# Designing an antibody Fv against an organic hydroperoxide resistance regulator

The target is the organic hydroperoxide resistance transcriptional regulator from Bacillota.

Target sequence: MLNNELHFLLLKAFNHSNNLIIQQVYDLDLLPGQPKILEYLLEHDGTIAKNISRDHVLDKSTITSLLTRMEKQNLIVRKNQINDKRAYSIYLTEKGKESAQKVKQICGHVDDIAFKNISSEDKQQFLQTLNIIIKNLREENFQ

Starting heavy chain (HC) and light chain (LC), each numbered sequentially: VH: QVQLVQSGAEVKKPGASVKVSCKASGYTFTDYIMHWVRQAPGQGLEWMGYIYPQGDVAKYNEKFRGKATMTSDTSASTAYMELSSLRSDDTAVYYCARFPEYEYDGDYWGQGTTVTVSS VL: DIVMTQSPSTLSASVGDRVTITCKASQDISDLLAWYQQKPGKAPKLLISDGDKLQSGVPSRFSGSGSGTEFTLTISSLQPDDFATYFCQQDYTTSVTFGQGTKLEIK

This is the structural model for those sequences.
């Protein structure tokens, strides 16, 4: 039964969650792909493009193109690292931080909808188990 | 090769409605915003709004809010723009377009759909 | 809304002339401005993106410059094929806007 199989449940959960997020972020004047990078940078200000690419499971050219556009829109700045001229550290601007906080708020609200009528204990256990599943899948891809 | 192919010309009476289609090929339809642009006879280009097929979200130029309805069918890789309560000043060419979103993107335009509103 | 103001509205010129068309934005749009050429009965064609990036297949006599609020399209030596209407477009916001257009006519 597909409704009891992980790959199908993940597909459905993602599509429903993503649709709700997009419906609430579209008026923030952001292009597709920008909201998730903004939210990531709230926790990882000063990171490099390699980490963004890895943690979003997206290729580096896609991430580089998104970052270039975001810099032109004054959402981020890129600064050369002193000890590696080919590496850029990526920082939110004030405008970018404001937008990222709104995105985080919307995503949190969508998560609250998803966990409606689910106890805090069950939520914690589900998220912990899901992180283990993600780790297992990531390690197989690197083999 | 990205292509945007629009439905054919339409002649309508005042008060009717019209639905223009724009079939996309050569790229992942759900990854990009699809814009609609109108051009009245002898006039400039006027942005009407867009549809983002992922999430079925439309954004409208305020001038066209309530007049235009933008939708998509992801299984057919097709965007739609519907005009209601047509008037003679809705006579125009209507384009679908995908504008550059990334640094190295090109632009792509449909061939245009002429809508003529006359009594 | 970001207002794009083009000048002049109409420009008369001869083959071989150097022509310039300007576009002013009502706010800073970085370099996120495109130039389009449109001939009668045809869809617009992108000439220049991001202020100064010449598109593939566009003759090198076309060039763009500017950033912030003021932008210029230049045709260094006008050819017969260049008589058309030219539009600037900002895409700094997802609600894009076009300039009013500049009709380039043969003198």
């Amino acid at each position: 039964m597909l409704n009891n199989e992980l790959h199908f449940l993940l597909l459905k959960a993602f599509n429903h969650s993503n649709n709700l997020i997009i419906q609430q972020v579209y008026d923030l004047d952001l292009l597709p792909g920008q909201p998730k990078i903004l939210e990531y940078l709230l926790e990882h200000d000063g990171t490099i493009a390699k980490n963004i690419s890895r943690d979003h499971v997206l290729d580096k050219s896609t991430i580089t193109s998104l970052l270039t556009r975001m810099e032109k829109q004054n959402l981020i700045v890129r600064k050369n690292q002193i000890n590696d001229k080919r590496a850029y550290s990526i920082y939110l601007t004030e405008k970018g931080k404001e937008s990222a906080q709104k995105v985080k708020q919307i995503c949190g609200h969508v998560d609250d909808i998803a966990f409606k009528n689910i106890s805090s204990e069950d939520k914690q256990q589900f998220l912990q188990t899901l992180n283990i599943i993600i780790k297992n899948l990531r390690e197989e891809n690197f083999q | 090769q990205v292509q945007l192919v629009q439905s054919g010309a339409e002649v309508k009476k005042p008060g009717a409605s019209v639905k223009v289609s724009c079939k996309a090929s050569g790229y992942t339809f759900t990854d990009y915003i699809m814009h609609w642009v109108r051009q009245a006879p002898g006039q400039g280009l006027e942005w009407m709004g867009y549809i983002y097929p992922q999430g079925d979200v439309a954004k409208y130029n305020e001038k066209f809010r309530g007049k235009a309805t933008m939708t998509s069918d992801t299984s057919a890789s097709t965007a739609y723009m519907e005009l209601s309560s047509l008037r003679s000043d809705d006579t125009a060419v209507y384009y679908c377009a995908r504008f550059p979103e990334y640094e190295y993107d090109g632009d792509y335009w449909g061939q245009g759909t002429t809508v003529t509103v006359s009594s | 809304d970001i207002v794009m103001t083009q000048s002049p509205s109409t420009l008369s010129a001869s083959v071989g002339d150097r022509v310039t068309i300007t576009c002013k934005a009502s706010q800073d749009i970085s370099d996120l401005l495109a130039w389009y050429q449109q001939k009668p009965g045809k869809a617009p064609k992108l000439l220049i993106s991001d202020g100064d990036k010449l598109q593939s297949g566009v003759p090198s006599r076309f060039s763009g410059s500017g950033s912030g609020t003021e932008f210029t399209l230049t045709i260094s030596s006008l050819q017969p094929d260049d008589f058309a209407t030219y539009f600037c477009q900002q895409d700094y916001t997802t609600s894009v806007t076009f300039g009013q257009g500049t009709k380039l006519e043969i003198k």

The structures here are computed rather than measured, so read every binding effect as a prediction.

## The light-chain loops and CDR-H2

Problem: Is arginine in place of LC Leu32 a gain-of-affinity substitution?

Solution: No, it sharply reduces predicted affinity. In CDR-L1, leucine rests against the target's helical residues Arg69 and Lys72. With arginine, no reliable binding pose emerges, possibly because a nonpolar contact gives way to a positive charge beside two others. The starting design remains the reference, the best so far, on which each variant is built.

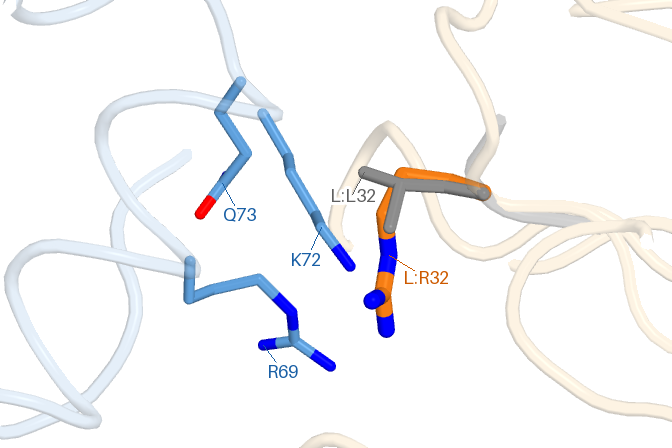
Arginine in place of LC Leu32 near target Arg69, Lys72 and Gln73, with the old side chain gray, the new one orange and target residues blue. Only one of the repeated predictions is pictured each time, with dashes for its possible hydrogen bonds; some don't hold up in repeat predictions, and the text doesn't count them.

Problem: Do alanine in place of HC Val57 and tryptophan in place of LC Asp91 make this binder stickier?

Solution: Yes, it is predicted to be stickier, and this variant becomes the reference. In CDR-H2, valine touches target Ile22, Gln23 and Tyr26, while alanine reaches only Tyr26. In CDR-L3, tryptophan gives up aspartate's salt bridge to target Arg69 but keeps the backbone hydrogen bond. LC Ser30 also loses its hydrogen bond to the backbone of target Lys72. These losses do not explain the gain, and neither substitution can be credited alone.

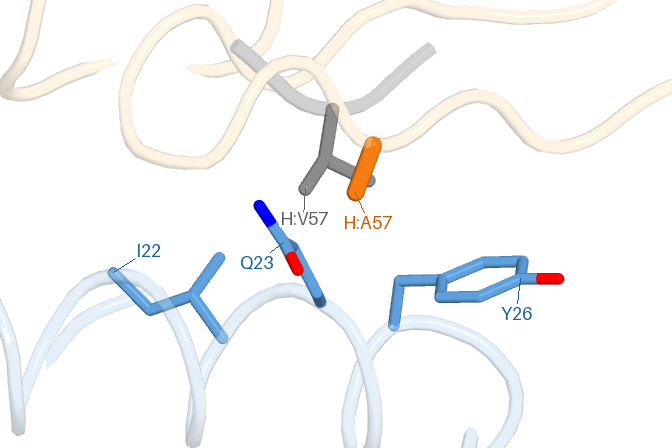
Alanine in place of HC Val57, with target Ile22, Gln23 and Tyr26.

Problem: True or false: relative to the reference, aspartate in place of LC Tyr92 would favor binding.

Solution: False; it is predicted to strongly disfavor binding. This CDR-L3 tyrosine lies against target Gln73 and hydrogen-bonds with it through both backbone and side chain. The variant cannot be placed with confidence; aspartate is probably too short and polar to stand in for the ring.

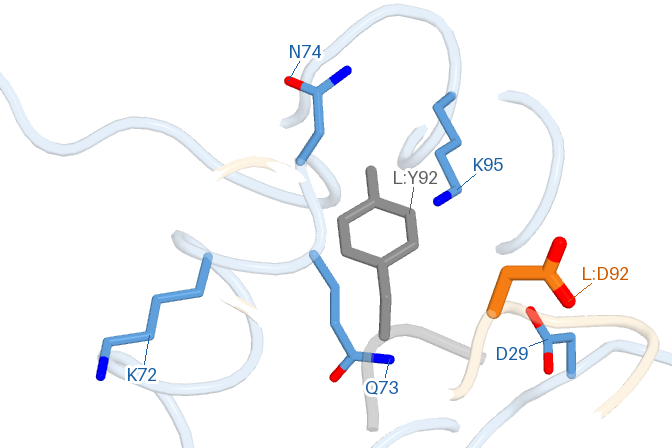
Aspartate in place of LC Tyr92, overlaid on the reference pose, with target Lys72, Gln73 and Lys95.

Problem: What does glutamine in place of LC Leu32 do to affinity?

Solution: It greatly lowers predicted affinity. Leucine's packing against target Arg69 and Lys72 gives way to an uncertain pose. Since glutamine is neutral, charge repulsion cannot be the whole story here: the site seems to want a hydrophobic partner for the carbon stems of those target side chains.

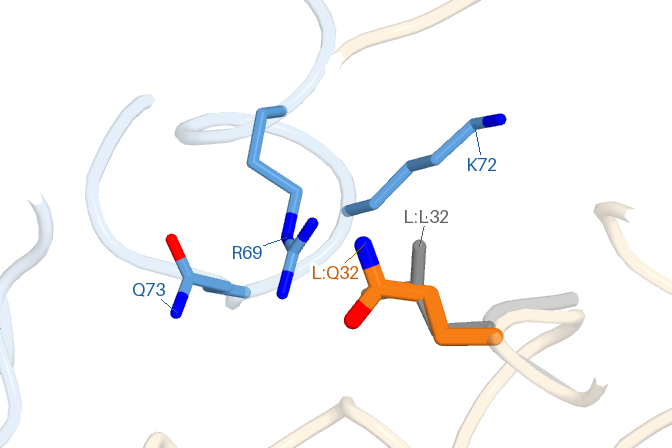
Glutamine in place of LC Leu32, with target Arg69, Lys72 and Gln73.

Problem: Is the variant with lysine in place of LC Ser30 a stronger binder?

Solution: No, it is predicted to be far weaker. The small CDR-L1 serine sits against target Lys72, and the variant finds no convincing pose. A long, positive side chain may crowd or repel that target lysine.

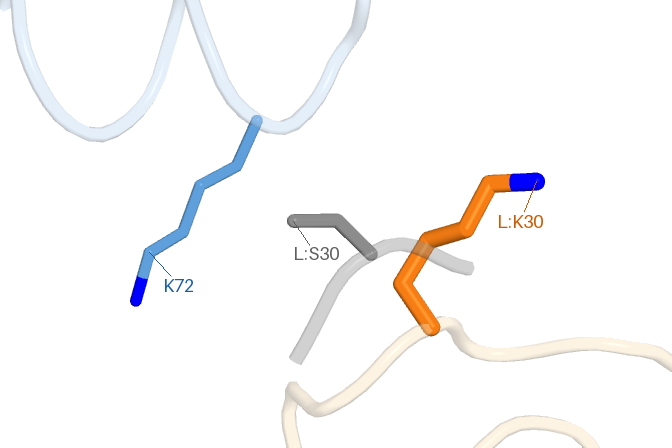
Lysine in place of LC Ser30, with target Lys72.

## Around the CDR3 loops

Problem: Are valine in place of HC Tyr102 and leucine in place of LC Tyr92 a gain-of-affinity pair?

Solution: No, together they reduce predicted affinity. In CDR-H3, tyrosine touches target Ser65 and Leu66, whereas valine reaches only Ser65. LC Leu92 keeps its packing and its own backbone's hydrogen bond with target Gln73, but lacks the hydroxyl that bonds to that residue's backbone. HC Glu101 also loses contact with target Pro32. Either substitution could be responsible.

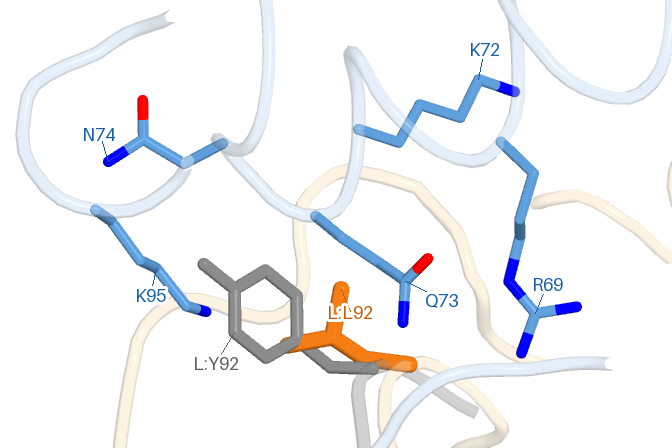
Leucine in place of LC Tyr92, with target Lys72, Gln73 and Lys95.

Problem: Does arginine in place of LC Thr94 make this binder stickier?

Solution: No, it is expected to be much less sticky. This CDR-L3 threonine nestles against Asp29 and Leu31 in a target loop, hydrogen-bonding to Asp29 through backbone and side chain. Arginine offers a complementary charge yet yields no dependable pose, suggesting that fit matters more.

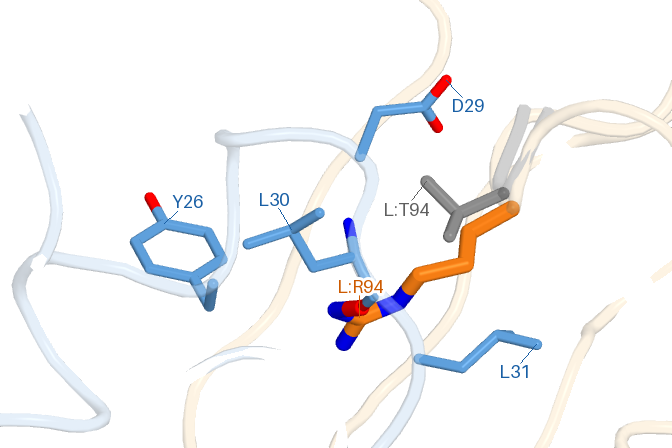
Arginine in place of LC Thr94, with target Tyr26, Asp29, Leu30 and Leu31.

Problem: True or false: arginine in place of LC Trp91 would favor binding.

Solution: True, predicted binding improves, and this variant becomes the reference. Both residues hydrogen-bond to target Arg69 through their backbone, so the contacts leave the gain unexplained. A backbone contact need not bring two positive side chains together.

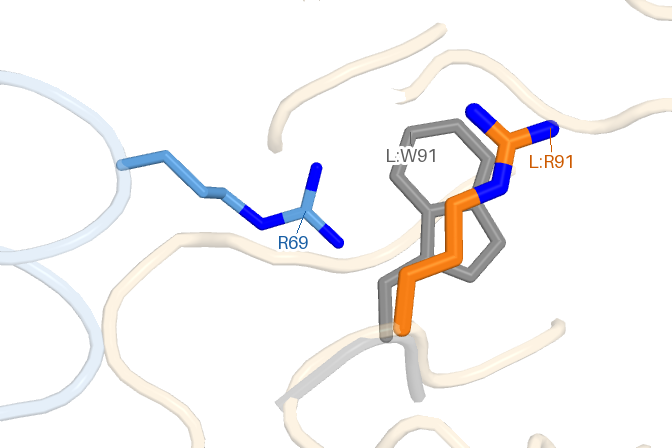
Arginine in place of LC Trp91, with target Arg69.

Problem: What does glutamate in place of LC Arg91 do to affinity?

Solution: It lowers predicted affinity. The backbone bond to target Arg69 persists, and glutamate forms no salt bridge despite its opposite charge. The contacts again offer no explanation.

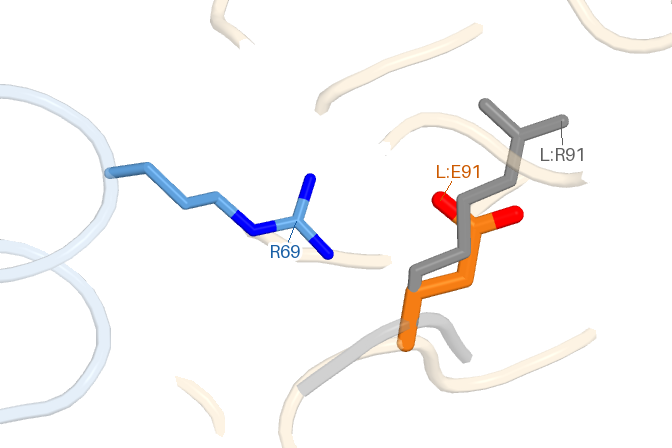
Glutamate in place of LC Arg91, with target Arg69.

## Along the target from Asn18 to Pro32

Problem: Is the variant with alanine in place of HC Gly55 a stronger binder?

Solution: No, it is modelled as weaker. Alanine keeps this CDR-H2 position's backbone hydrogen bond to target Gln23 and adds packing against Ile22 and Gln23, while LC Thr94 gains contact with target Leu30. Extra contact does not ensure improvement; the loop may need a backbone shape that glycine adopts more easily.

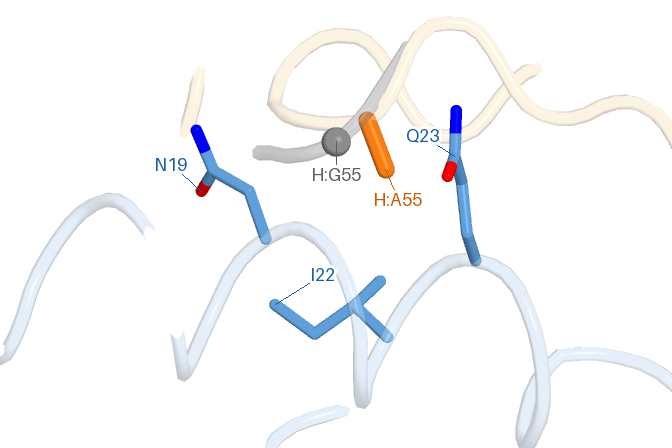
Alanine in place of HC Gly55, with target Asn19, Ile22 and Gln23.

Problem: Is tyrosine in place of LC Thr94 a gain-of-affinity substitution?

Solution: No, predicted affinity falls steeply. Tyrosine adds packing against target Leu30, Arg69 and Gln73 and hydrogen bonds to Gln34, Arg69 and Gln73, but loses threonine's side-chain bond to Asp29. Elsewhere, HC Ile33, HC Lys59 and LC Thr93 lose touch with target Pro32, Tyr26 and Asp29, respectively. The large ring may wedge the surrounding interface apart.

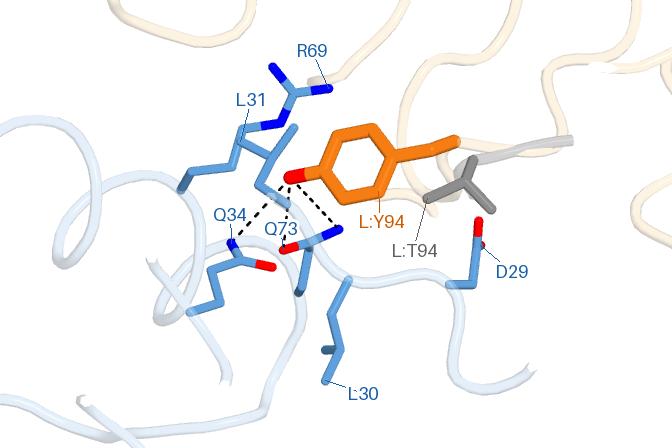
Tyrosine in place of LC Thr94, with target Asp29, Gln34, Arg69 and Gln73.

Problem: Does phenylalanine in place of HC Ile33 make this binder stickier?

Solution: Yes, it is predicted to be stickier, and the substitution joins the reference. In CDR-H1, isoleucine touches only target Pro32, while phenylalanine also reaches Tyr26 and Leu31. LC Thr94 gains contact with target Leu30 too. The ring appears to cover this hydrophobic patch more fully without displacing its neighbors.

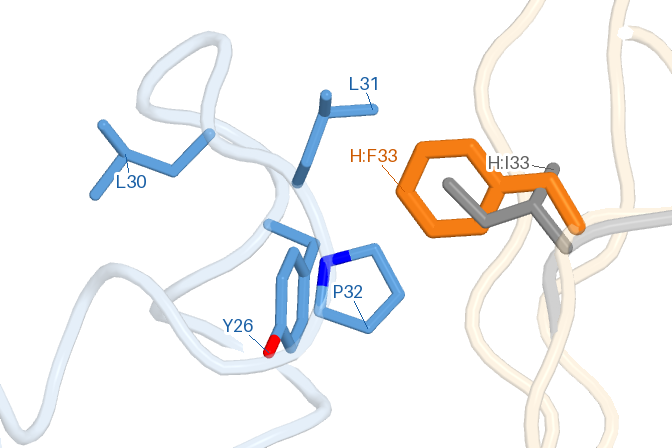
Phenylalanine in place of HC Ile33, with target Tyr26, Leu30, Leu31 and Pro32.

Problem: True or false: glycine in place of HC Gln54 would favor binding.

Solution: False; predicted binding is far weaker. The CDR-H2 glutamine hydrogen-bonds to Asn18 and leans on Ile22 in a target helix. Glycine merely grazes target Asn18 and Asn19, so removing the side chain probably removes an anchor.

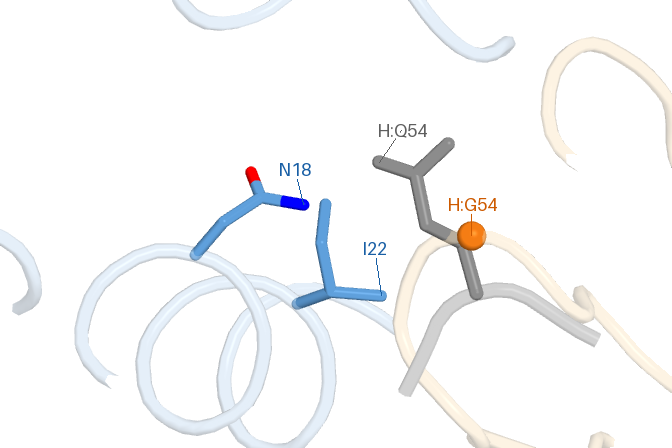
Glycine in place of HC Gln54, with target Asn18 and Ile22.

## CDR-H3 and CDR-H2

Problem: What does glutamate in place of HC Pro100 do to affinity?

Solution: Nothing meaningful; predicted affinity holds steady, and the reference keeps proline. This CDR-H3 proline has no lasting target contact, and glutamate only brushes target Arg69, apparently too lightly to matter.

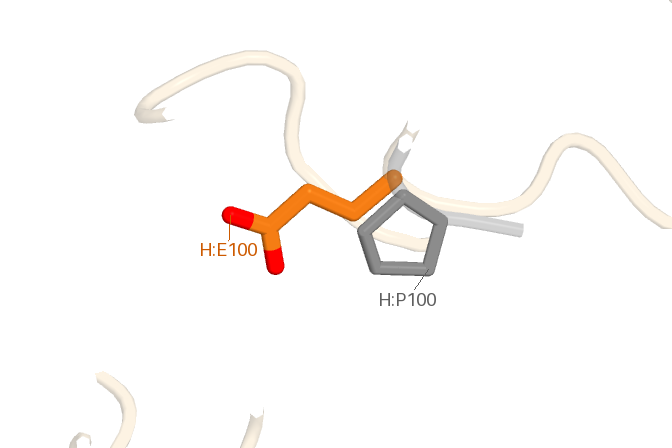
Glutamate in place of HC Pro100, with no target residue close enough to draw.

Problem: Is the variant with glycine in place of HC Asp56 a stronger binder?

Solution: No, it is expected to bind about as well, and aspartate stays. Neither residue steadily engages the target from this CDR-H2 position, which may explain the tolerance.

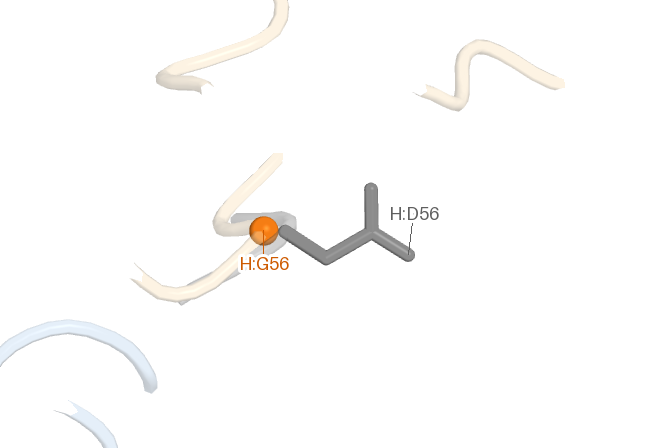
Glycine in place of HC Asp56, with no target residue near enough to show.

## CDR-L3 and CDR-L1

Problem: Is serine in place of LC Thr94 a gain-of-affinity substitution?

Solution: No, it reduces predicted affinity. Serine preserves the hydrogen bonds to target Asp29 but loses the packing against Asp29, Leu30 and Leu31. Threonine's methyl group seems to supply a snug fit that the hydroxyl alone cannot.

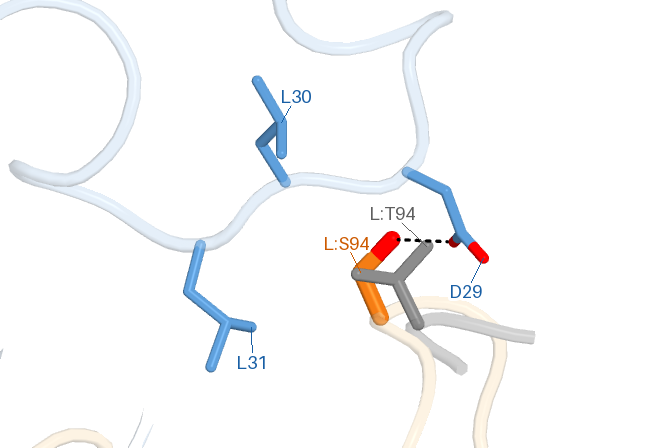
Serine in place of LC Thr94, with target Asp29, Leu30 and Leu31.

Problem: Does lysine in place of LC Leu32 make this binder stickier?

Solution: No, it is predicted to be far less sticky. Where leucine lies against target Arg69 and Lys72, lysine leaves the pose unresolved. As with arginine and glutamine, losing a compact hydrophobic side chain is the likely cost.

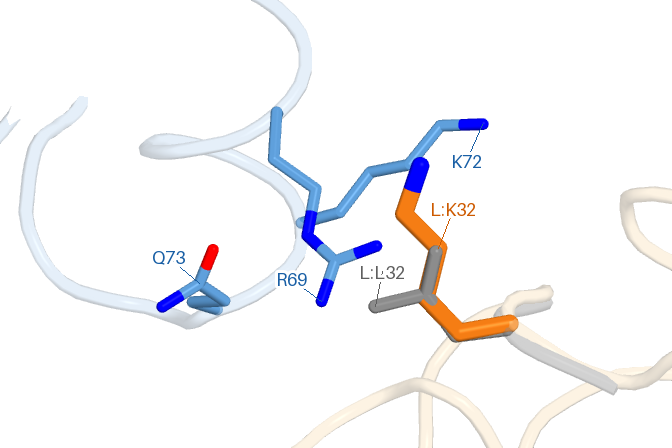
Lysine in place of LC Leu32, overlaid on the reference pose, with target Arg69, Lys72 and Gln73.

## The whole interface

The best design carries phenylalanine in place of HC Ile33, alanine in place of HC Val57 and arginine in place of LC Asp91. It is predicted to bind far better than the start, with a confidently modelled interface.

Final sequence: VH: QVQLVQSGAEVKKPGASVKVSCKASGYTFTDYFMHWVRQAPGQGLEWMGYIYPQGDAAKYNEKFRGKATMTSDTSASTAYMELSSLRSDDTAVYYCARFPEYEYDGDYWGQGTTVTVSS VL: DIVMTQSPSTLSASVGDRVTITCKASQDISDLLAWYQQKPGKAPKLLISDGDKLQSGVPSRFSGSGSGTEFTLTISSLQPDDFATYFCQQRYTTSVTFGQGTKLEIK

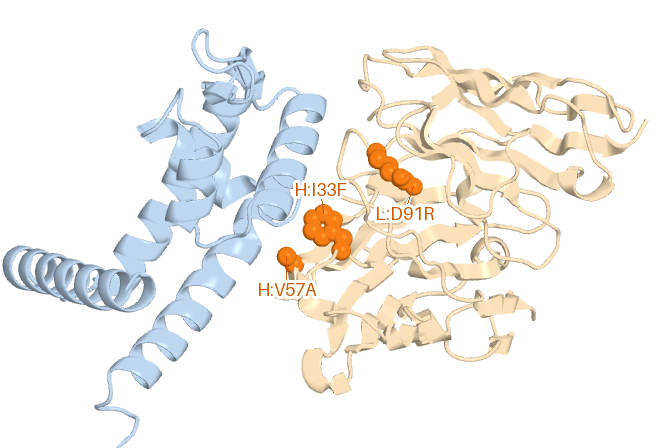
The final complex, with the target pale blue, the binder pale orange and side chains that differ from the start as orange spheres.

On the heavy chain, the predictions favor an aromatic ring at HC 33 over target Tyr26, Leu31 and Pro32, glutamine at HC 54 to reach target Asn18, and glycine at HC 55. Alanine at HC 57 and tyrosine at HC 102 are supported only by paired substitutions.

On the light chain, they favor hydrophobic LC Leu32 and small LC Ser30 beside target Lys72, which also forms salt bridges with LC Asp31 and LC Asp50. LC Tyr92 suits target Gln73 and Lys95, while LC Thr94 offers both a hydroxyl and a methyl group to the target's Asp29 loop. Arginine is preferred to tryptophan or glutamate at LC 91, for reasons the contacts do not reveal.

The predictions argue against polar or positive side chains at LC 32, lysine at LC 30, bulk at LC 94, and trimming HC Gln54, LC Tyr92 or LC Thr94. They favor a close fit that preserves existing hydrogen bonds over simply adding contacts or opposite charges.